# Shaping a minibinder against a DUF4143 domain

A binder must repay the cost of stripping water from the surface it covers. On a site that mixes leucines and tryptophans with charged groups, this means fitting the nonpolar patches without burying a charge that has no partner. The target here was a DUF4143 domain-containing protein from Methanomicrobia.

Target sequence: MRYLEDTYLVFHLDRFSFKQREQIKSPKKVYAVDTGMVNALAFTFSENIGKLMENTVAVELLRQRSGSGSRLELYYWKDQQHREVDFVIKEGADVARLIQACYDIDDPKTKERELKSLVRAAGELDCRDLLVITWDWECDEEFKGGDIRFVPLWQWLQG

Starting binder, 64 residues: NEEEEDIEKYLLLQHFLEGFRLFARKNGDSEKVKDVHEKFMKLYKKDIEKAREFVKEEVLKKIQ

Predicted structure:
Amino acid sequence: MRYLEDTYLVFHLDRFSFKQREQIKSPKKVYAVDTGMVNALAFTFSENIGKLMENTVAVELLRQRSGSGSRLELYYWKDQQHREVDFVIKEGADVARLIQACYDIDDPKTKERELKSLVRAAGELDCRDLLVITWDWECDEEFKGGDIRFVPLWQWLQG
Amino acid sequence: NEEEEDIEKYLLLQHFLEGFRLFARKNGDSEKVKDVHEKFMKLYKKDIEKAREFVKEEVLKKIQ
């Protein structure tokens, strides 16, 4: 029982922090890797398409990390004002990319919140590669000094 | 009952996204991948039984 549970059934994503103590105290985000486990964990995820889309992105990023020979590290970012970025891709000492998964990008309030969080994290982490994965919208946009790419999920999943 | 239908609809969307991730990676035809994504969502919003059949025939069978 225990051995199967330790092998890629769920993926825990740590909070990014420069201080290890803060990282240890922070909640981990949980994503489902196995379809069978996703059915069993239905109560862990919201019933909305945005959370399912975010989980799809998490699983693909885990695949990319595994293919990198552990060169890539994955985190989420959250600050004291509860602004949040879904995925932080760290490559060696550098934060290589910041990723939001956003289904409701056509809602102006949601879009502004997602982009403000993304640009705030970009400044804190010194990262210029800013990506928003959307359901079906493709755009390049400058927001508050950050150049942001919006890429549809289907296109991003192709690689 | 409505609660069971909502759960079933949620699980179908989950099933689509997992299969679609594999389908998109293995399929080199970007216009086909985009088309499958768009058609699923149209069916999912209008006719859940047709959406279920679409996932089986156009996504899950195609990744085997």

All structures and binding outcomes here came from computation rather than measurement. Each design was built from and compared with the reference, the best design up to that point. Changed residues always belong to the binder, and the residues they touch to the target.

## Design 1: glutamate in place of Gln14, valine in place of Ala24, glutamine in place of Arg25

In the binder's first helix, Gln14 touched the target's Val38 and Leu52, Ala24 touched Leu157, and Arg25 formed a salt bridge with Glu60 near Arg63. The calculation strongly disfavored this design and found no reliable binding arrangement. A carboxylate beside nonpolar residues and the removal of a salt bridge were both plausible costs.

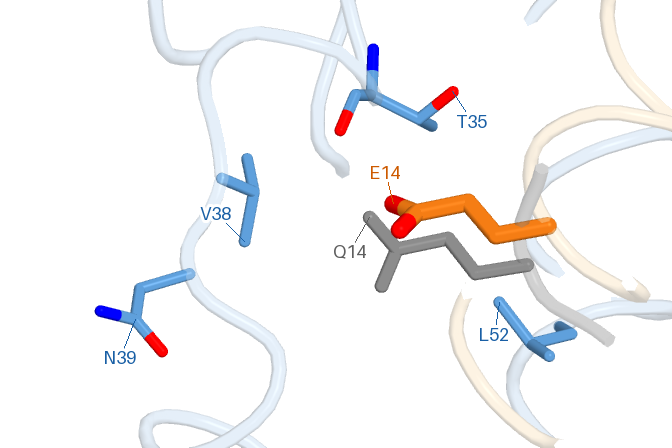
Glutamate (orange, new) in place of Gln14 (gray, old), with target Thr35, Val38, Asn39 and Leu52 in blue. Each close-up shows one of several predicted models, with close polar atoms joined by dashes; the text counts only contacts that most of the models share.

## Design 2: phenylalanine in place of Leu13, tyrosine in place of Phe16, glutamate in place of Leu17

Leu13 lay against the target's Ile49 and Leu52, and Leu17 against Leu52 and Trp135; Phe16 had no lasting contact. The design scored far below the reference and could not be placed reliably. Burying glutamate in this hydrophobic patch was the likeliest penalty.

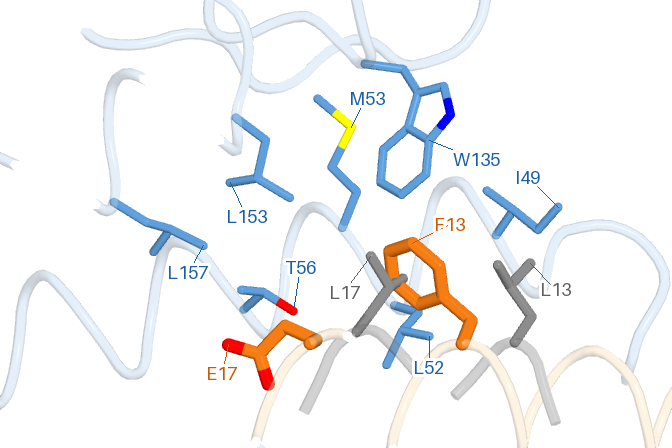
Glutamate in place of Leu17 and phenylalanine in place of Leu13, with target Ile49, Leu52 and Trp135.

## Design 3: glutamate in place of Tyr10, serine in place of Glu18, tyrosine in place of Phe20

Tyr10 touched the target's Glu47 and Leu52 and hydrogen-bonded to the Ser46 backbone. Glu18 met Thr35, and Phe20 met Trp154 and Leu157. The modelled interface deteriorated sharply. Tyr20 kept its partners, but Ser18 and the unchanged Gln14 lost theirs. Glu10 left Leu52 and sat near Glu47, probably trading nonpolar burial for repulsion.

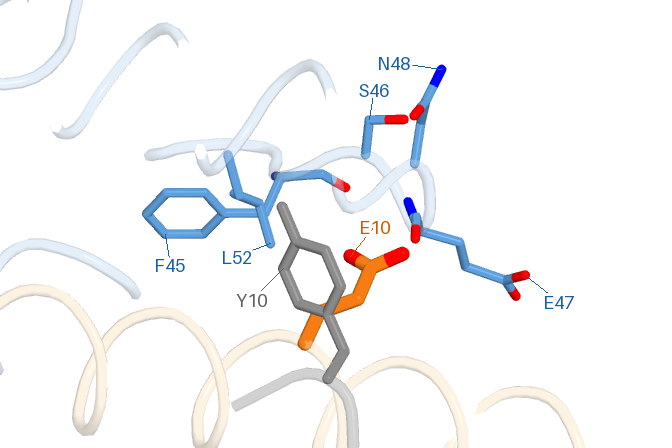
Glutamate in place of Tyr10, with target Phe45, Ser46, Glu47 and Leu52.

## Design 4: tryptophan in place of Tyr10, valine in place of Leu11, tyrosine in place of Glu18

Tyr10 bridged the target's Ser46 loop and Leu52, Leu11 grazed Asn39, and Glu18 touched Thr35. This design was predicted to bind worse. Val11 and Tyr18 kept those contacts, while Trp10 met Glu47, Asn48 and Leu52 without the hydrogen bond. The larger ring may have fitted less well.

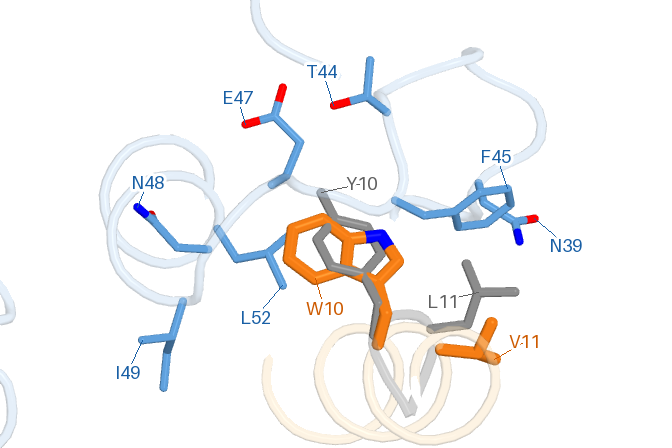
Tryptophan in place of Tyr10 and valine in place of Leu11, with target Asn39, Glu47, Asn48 and Leu52.

## Design 5: tryptophan in place of Phe20, lysine in place of Asn27, tyrosine in place of Lys34

Phe20 rested on the target's Trp154 and Leu157, and Lys34, in the second helix, also met Trp154. Between the helices, Asn27 made a backbone hydrogen bond to Gln158. The changes were predicted to destabilize the complex severely, leaving its geometry uncertain. Two bulkier residues may have crowded Trp154.

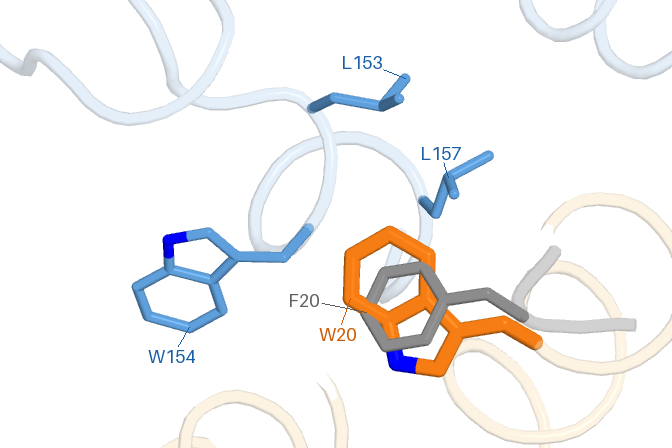
Tryptophan in place of Phe20, with target Leu153, Trp154 and Leu157.

## Design 6: alanine in place of Lys9, proline in place of Ser30, phenylalanine in place of His37

Lys9 had no regular partner, Ser30 hydrogen-bonded to the target's Gln158, and His37 touched Trp135 and Trp154. The calculation favored this design, and it became the reference with all three changes. Phe37 met the same tryptophans, Pro30 rested against Gln158, and Ala9 stayed free. Phenylalanine is easier to bury than histidine, and proline suits the start of a helix, so either could have helped.

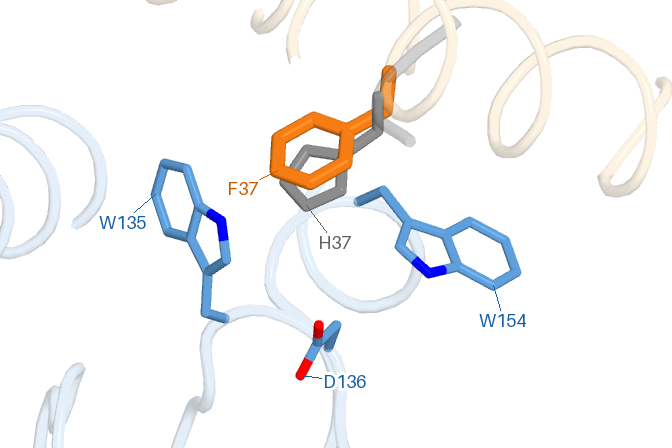
Phenylalanine in place of His37, with target Trp135, Asp136 and Trp154.

## Design 7: phenylalanine in place of Tyr10, glutamine in place of Arg21, phenylalanine in place of Met41

Tyr10 hydrogen-bonded to the target's Ser46, and Met41 touched Trp135. Arg21 stretched across Thr56, Val59 and Leu157 and formed a salt bridge with Glu60. The design scored far below the reference. Phe10 lost the hydrogen bond, and Phe41 still met Trp135, but the binder's Leu17 no longer did. Gln21 touched Leu157 and hydrogen-bonded to Glu60, yet lacked arginine's reach and charge, a likely cost.

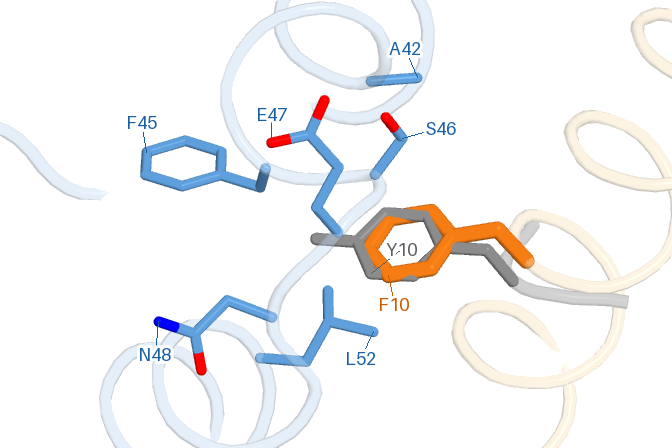
Phenylalanine in place of Tyr10, with target Phe45, Ser46 and Leu52.

## Design 8: histidine in place of Asn27, glutamate in place of Pro30, leucine in place of Phe37

Asn27 and Pro30 both met the target's Gln158, while Phe37 lay against Trp135 and Trp154. Predicted binding was much worse, with no dependable placement of the binder. Leucine may have been a poor substitute for a flat ring against the tryptophans.

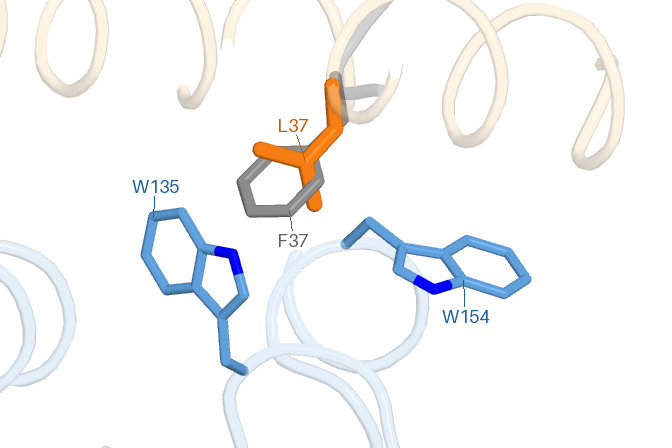
Leucine in place of Phe37, with target Trp135 and Trp154.

## Design 9: serine in place of Asn1, alanine in place of Gln14, arginine in place of Glu38

Gln14 now touched the target's Thr35 and Leu52 and hydrogen-bonded to Asn39. Asn1 and Glu38 had no consistent partners. The modelled interface improved, and all three changes entered the reference. Ser1 stayed free, Ala14 kept only Leu52, and Arg38 formed a salt bridge with Asp136. The charge reversal was a plausible source of the gain, although alanine may also have steadied its helix.

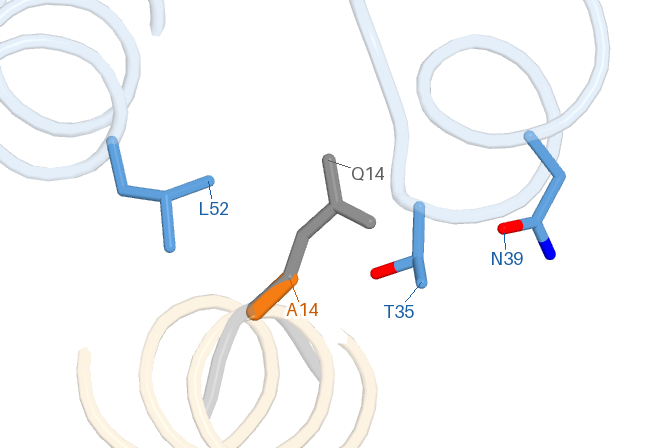
Alanine in place of Gln14, with target Thr35, Asn39 and Leu52.

## Design 10: phenylalanine in place of Tyr10, arginine in place of Lys34, alanine in place of Met41

Tyr10 now touched the target's Phe45, Glu47, Asn48 and Leu52, Lys34 met Trp154, and Met41 met Trp135. The design scored about level with the reference, which was retained. Phe10 added Ala42, Arg34 stayed on Trp154, and Ala41 only brushed Trp135. The tyrosine hydroxyl and methionine's length seemed dispensable here, casting more suspicion on Gln21 or Phe41 in design 7.

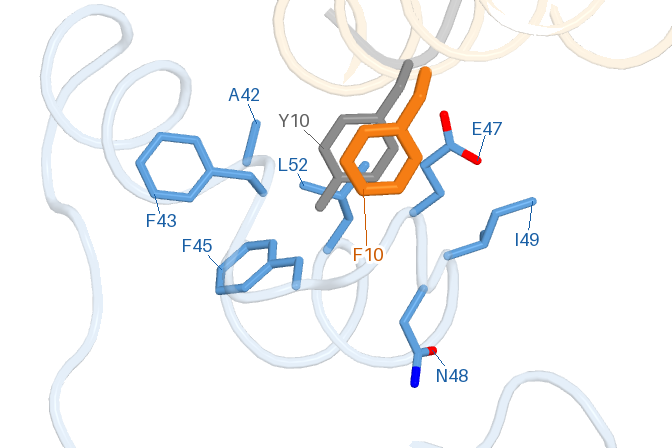
Phenylalanine in place of Tyr10, with target Ala42, Phe45, Glu47, Asn48 and Leu52.

## Design 11: valine in place of Ile7, proline in place of Gly28, arginine in place of Lys34

Ile7 had no stable contact, Gly28 in the loop skimmed the target's Gln158, and Lys34 touched Trp154. Predicted binding was essentially unchanged, and the reference stayed. Val7 grazed Ala42, while Pro28 and Arg34 kept their predecessors' contacts. These were probably peripheral or conservative changes.

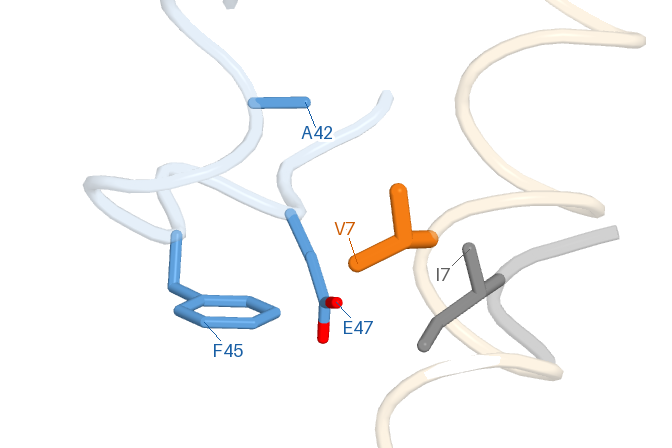
Valine in place of Ile7, with target Ala42, Phe45 and Glu47.

## Design 12: alanine in place of Leu13, serine in place of Ala24, lysine in place of Arg38

Leu13 touched the target's Ile49, Leu52 and Trp135, Ala24 met Leu157, and Arg38 paired with Asp136. The calculation heavily disfavored the design. Lys38 preserved the salt bridge, but Ala13 and Ser24 made only glancing contacts. Lost hydrophobic packing was the probable cause.

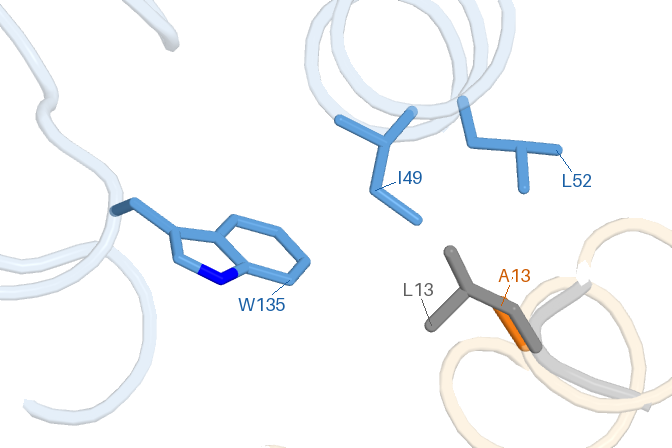
Alanine in place of Leu13, with target Ile49, Leu52 and Trp135.

## Design 13: phenylalanine in place of Leu11, asparagine in place of Arg21, leucine in place of Ala24

Leu11 brushed the target's Asn39, Arg21 paired with Glu60, and both Arg21 and Ala24 touched Leu157. The changes were predicted to destabilize the complex greatly, and no trustworthy arrangement emerged. Asparagine was presumably too short to replace arginine, and leucine may have crowded Leu157.

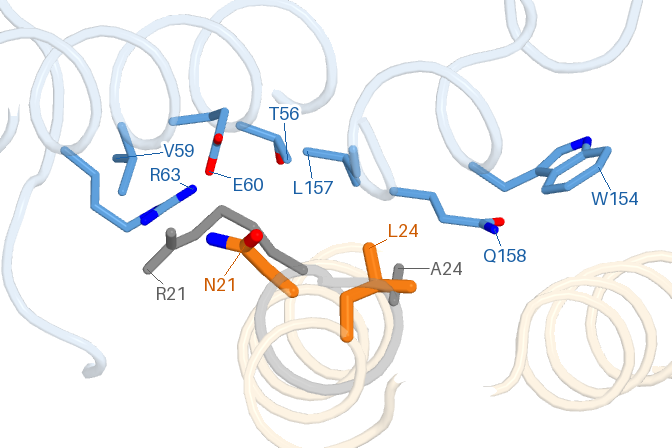
Asparagine in place of Arg21 and leucine in place of Ala24, with target Thr56, Val59, Glu60 and Leu157.

## Design 14: aspartate in place of Pro30, alanine in place of Val33, glutamine in place of Arg38

Pro30 lightly touched the target's Trp154 and Gln158, Val33 lay against both, and Arg38 paired with Asp136. The modelled interface deteriorated markedly. Asp30 met Trp154 and hydrogen-bonded to Gln158, but Ala33 lost Trp154 and Gln38 lost Asp136. The new hydrogen bonding apparently could not offset these losses.

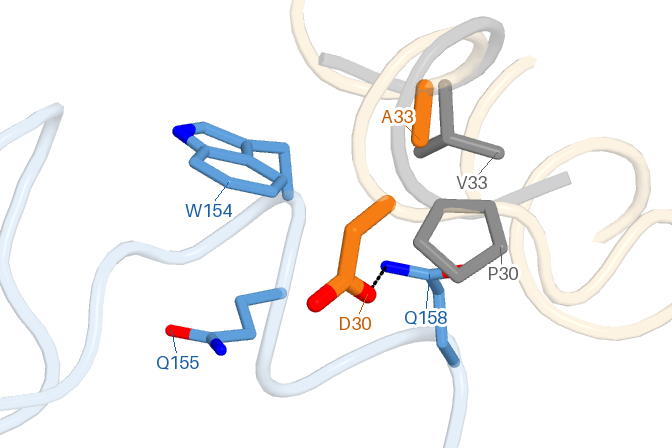
Aspartate in place of Pro30 and alanine in place of Val33, with target Trp154 and Gln158.

## Design 15: isoleucine in place of Ala14, histidine in place of Arg25, isoleucine in place of Phe37

Ala14 touched the target's Leu52, Arg25 lay against the like-charged Arg63, and Phe37 met Trp135 and Trp154. The design scored far below the reference, with its docking unresolved. Branched isoleucine may have fitted poorly at either position, though no contacts were available to show this.

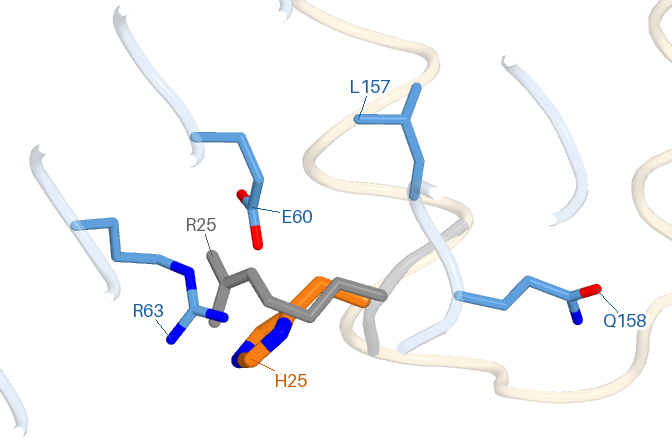
Histidine in place of Arg25, overlaid on the earlier design's pose, with target Glu60 and Arg63.

## Design 16: threonine in place of Ile7, isoleucine in place of Leu17, leucine in place of Phe37

Ile7 lacked a steady partner, Leu17 touched the target's Leu52 and Trp135, and Phe37 met both tryptophans. This design was predicted to bind much worse and found no convincing position. Loss of the ring at 37 again accompanied a large drop, although isoleucine's branching at 17 could also have disturbed the fit.

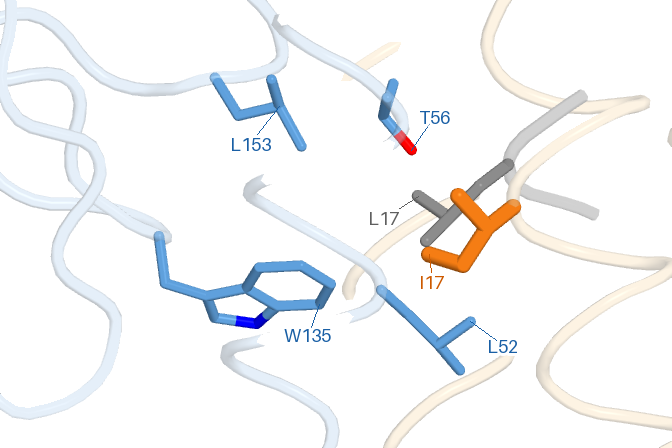
Isoleucine in place of Leu17, with target Leu52, Thr56, Trp135 and Leu153.

## What the predictions favor at this site

Design 9 was the best overall, scoring far above the start with a confidently modelled interface. It carried Ser1, Ala9, Ala14, Pro30, Phe37 and Arg38.

Final sequence: SEEEEDIEAYLLLAHFLEGFRLFARKNGDPEKVKDVFRKFMKLYKKDIEKAREFVKEEVLKKIQ

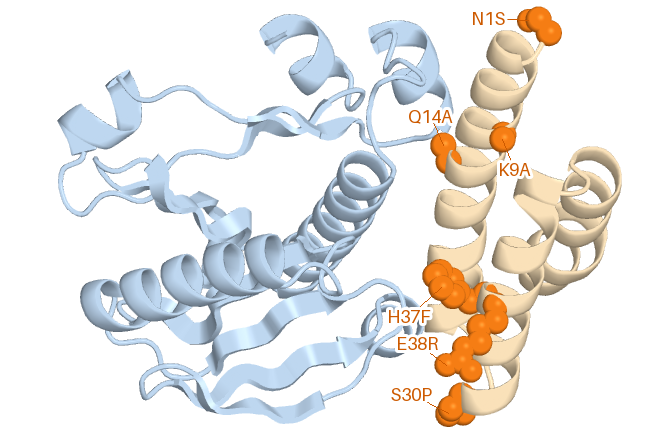
The final complex, with the target pale blue, the binder pale orange and side chains that differ from the start as orange spheres.

Because changes always came together, individual preferences remain inferences. The predictions favored a hydrophobic core, with binder Leu13 and Leu17 covering the target's Leu52 and Trp135, and Phe20, Val33 and an aromatic ring at 37 around its Trp154. Tyrosine or phenylalanine suited binder position 10, and alanine suited 14 and 24. Two charge pairs completed the interface: binder Arg21 with target Glu60, and a positive residue at 38 with target Asp136.

The calculations argued against acids at binder positions 10, 14 or 17, shortening Leu13, Arg21 or Val33, crowding the target's Trp154 or Leu157, and replacing the ring at 37 with a branched aliphatic side chain.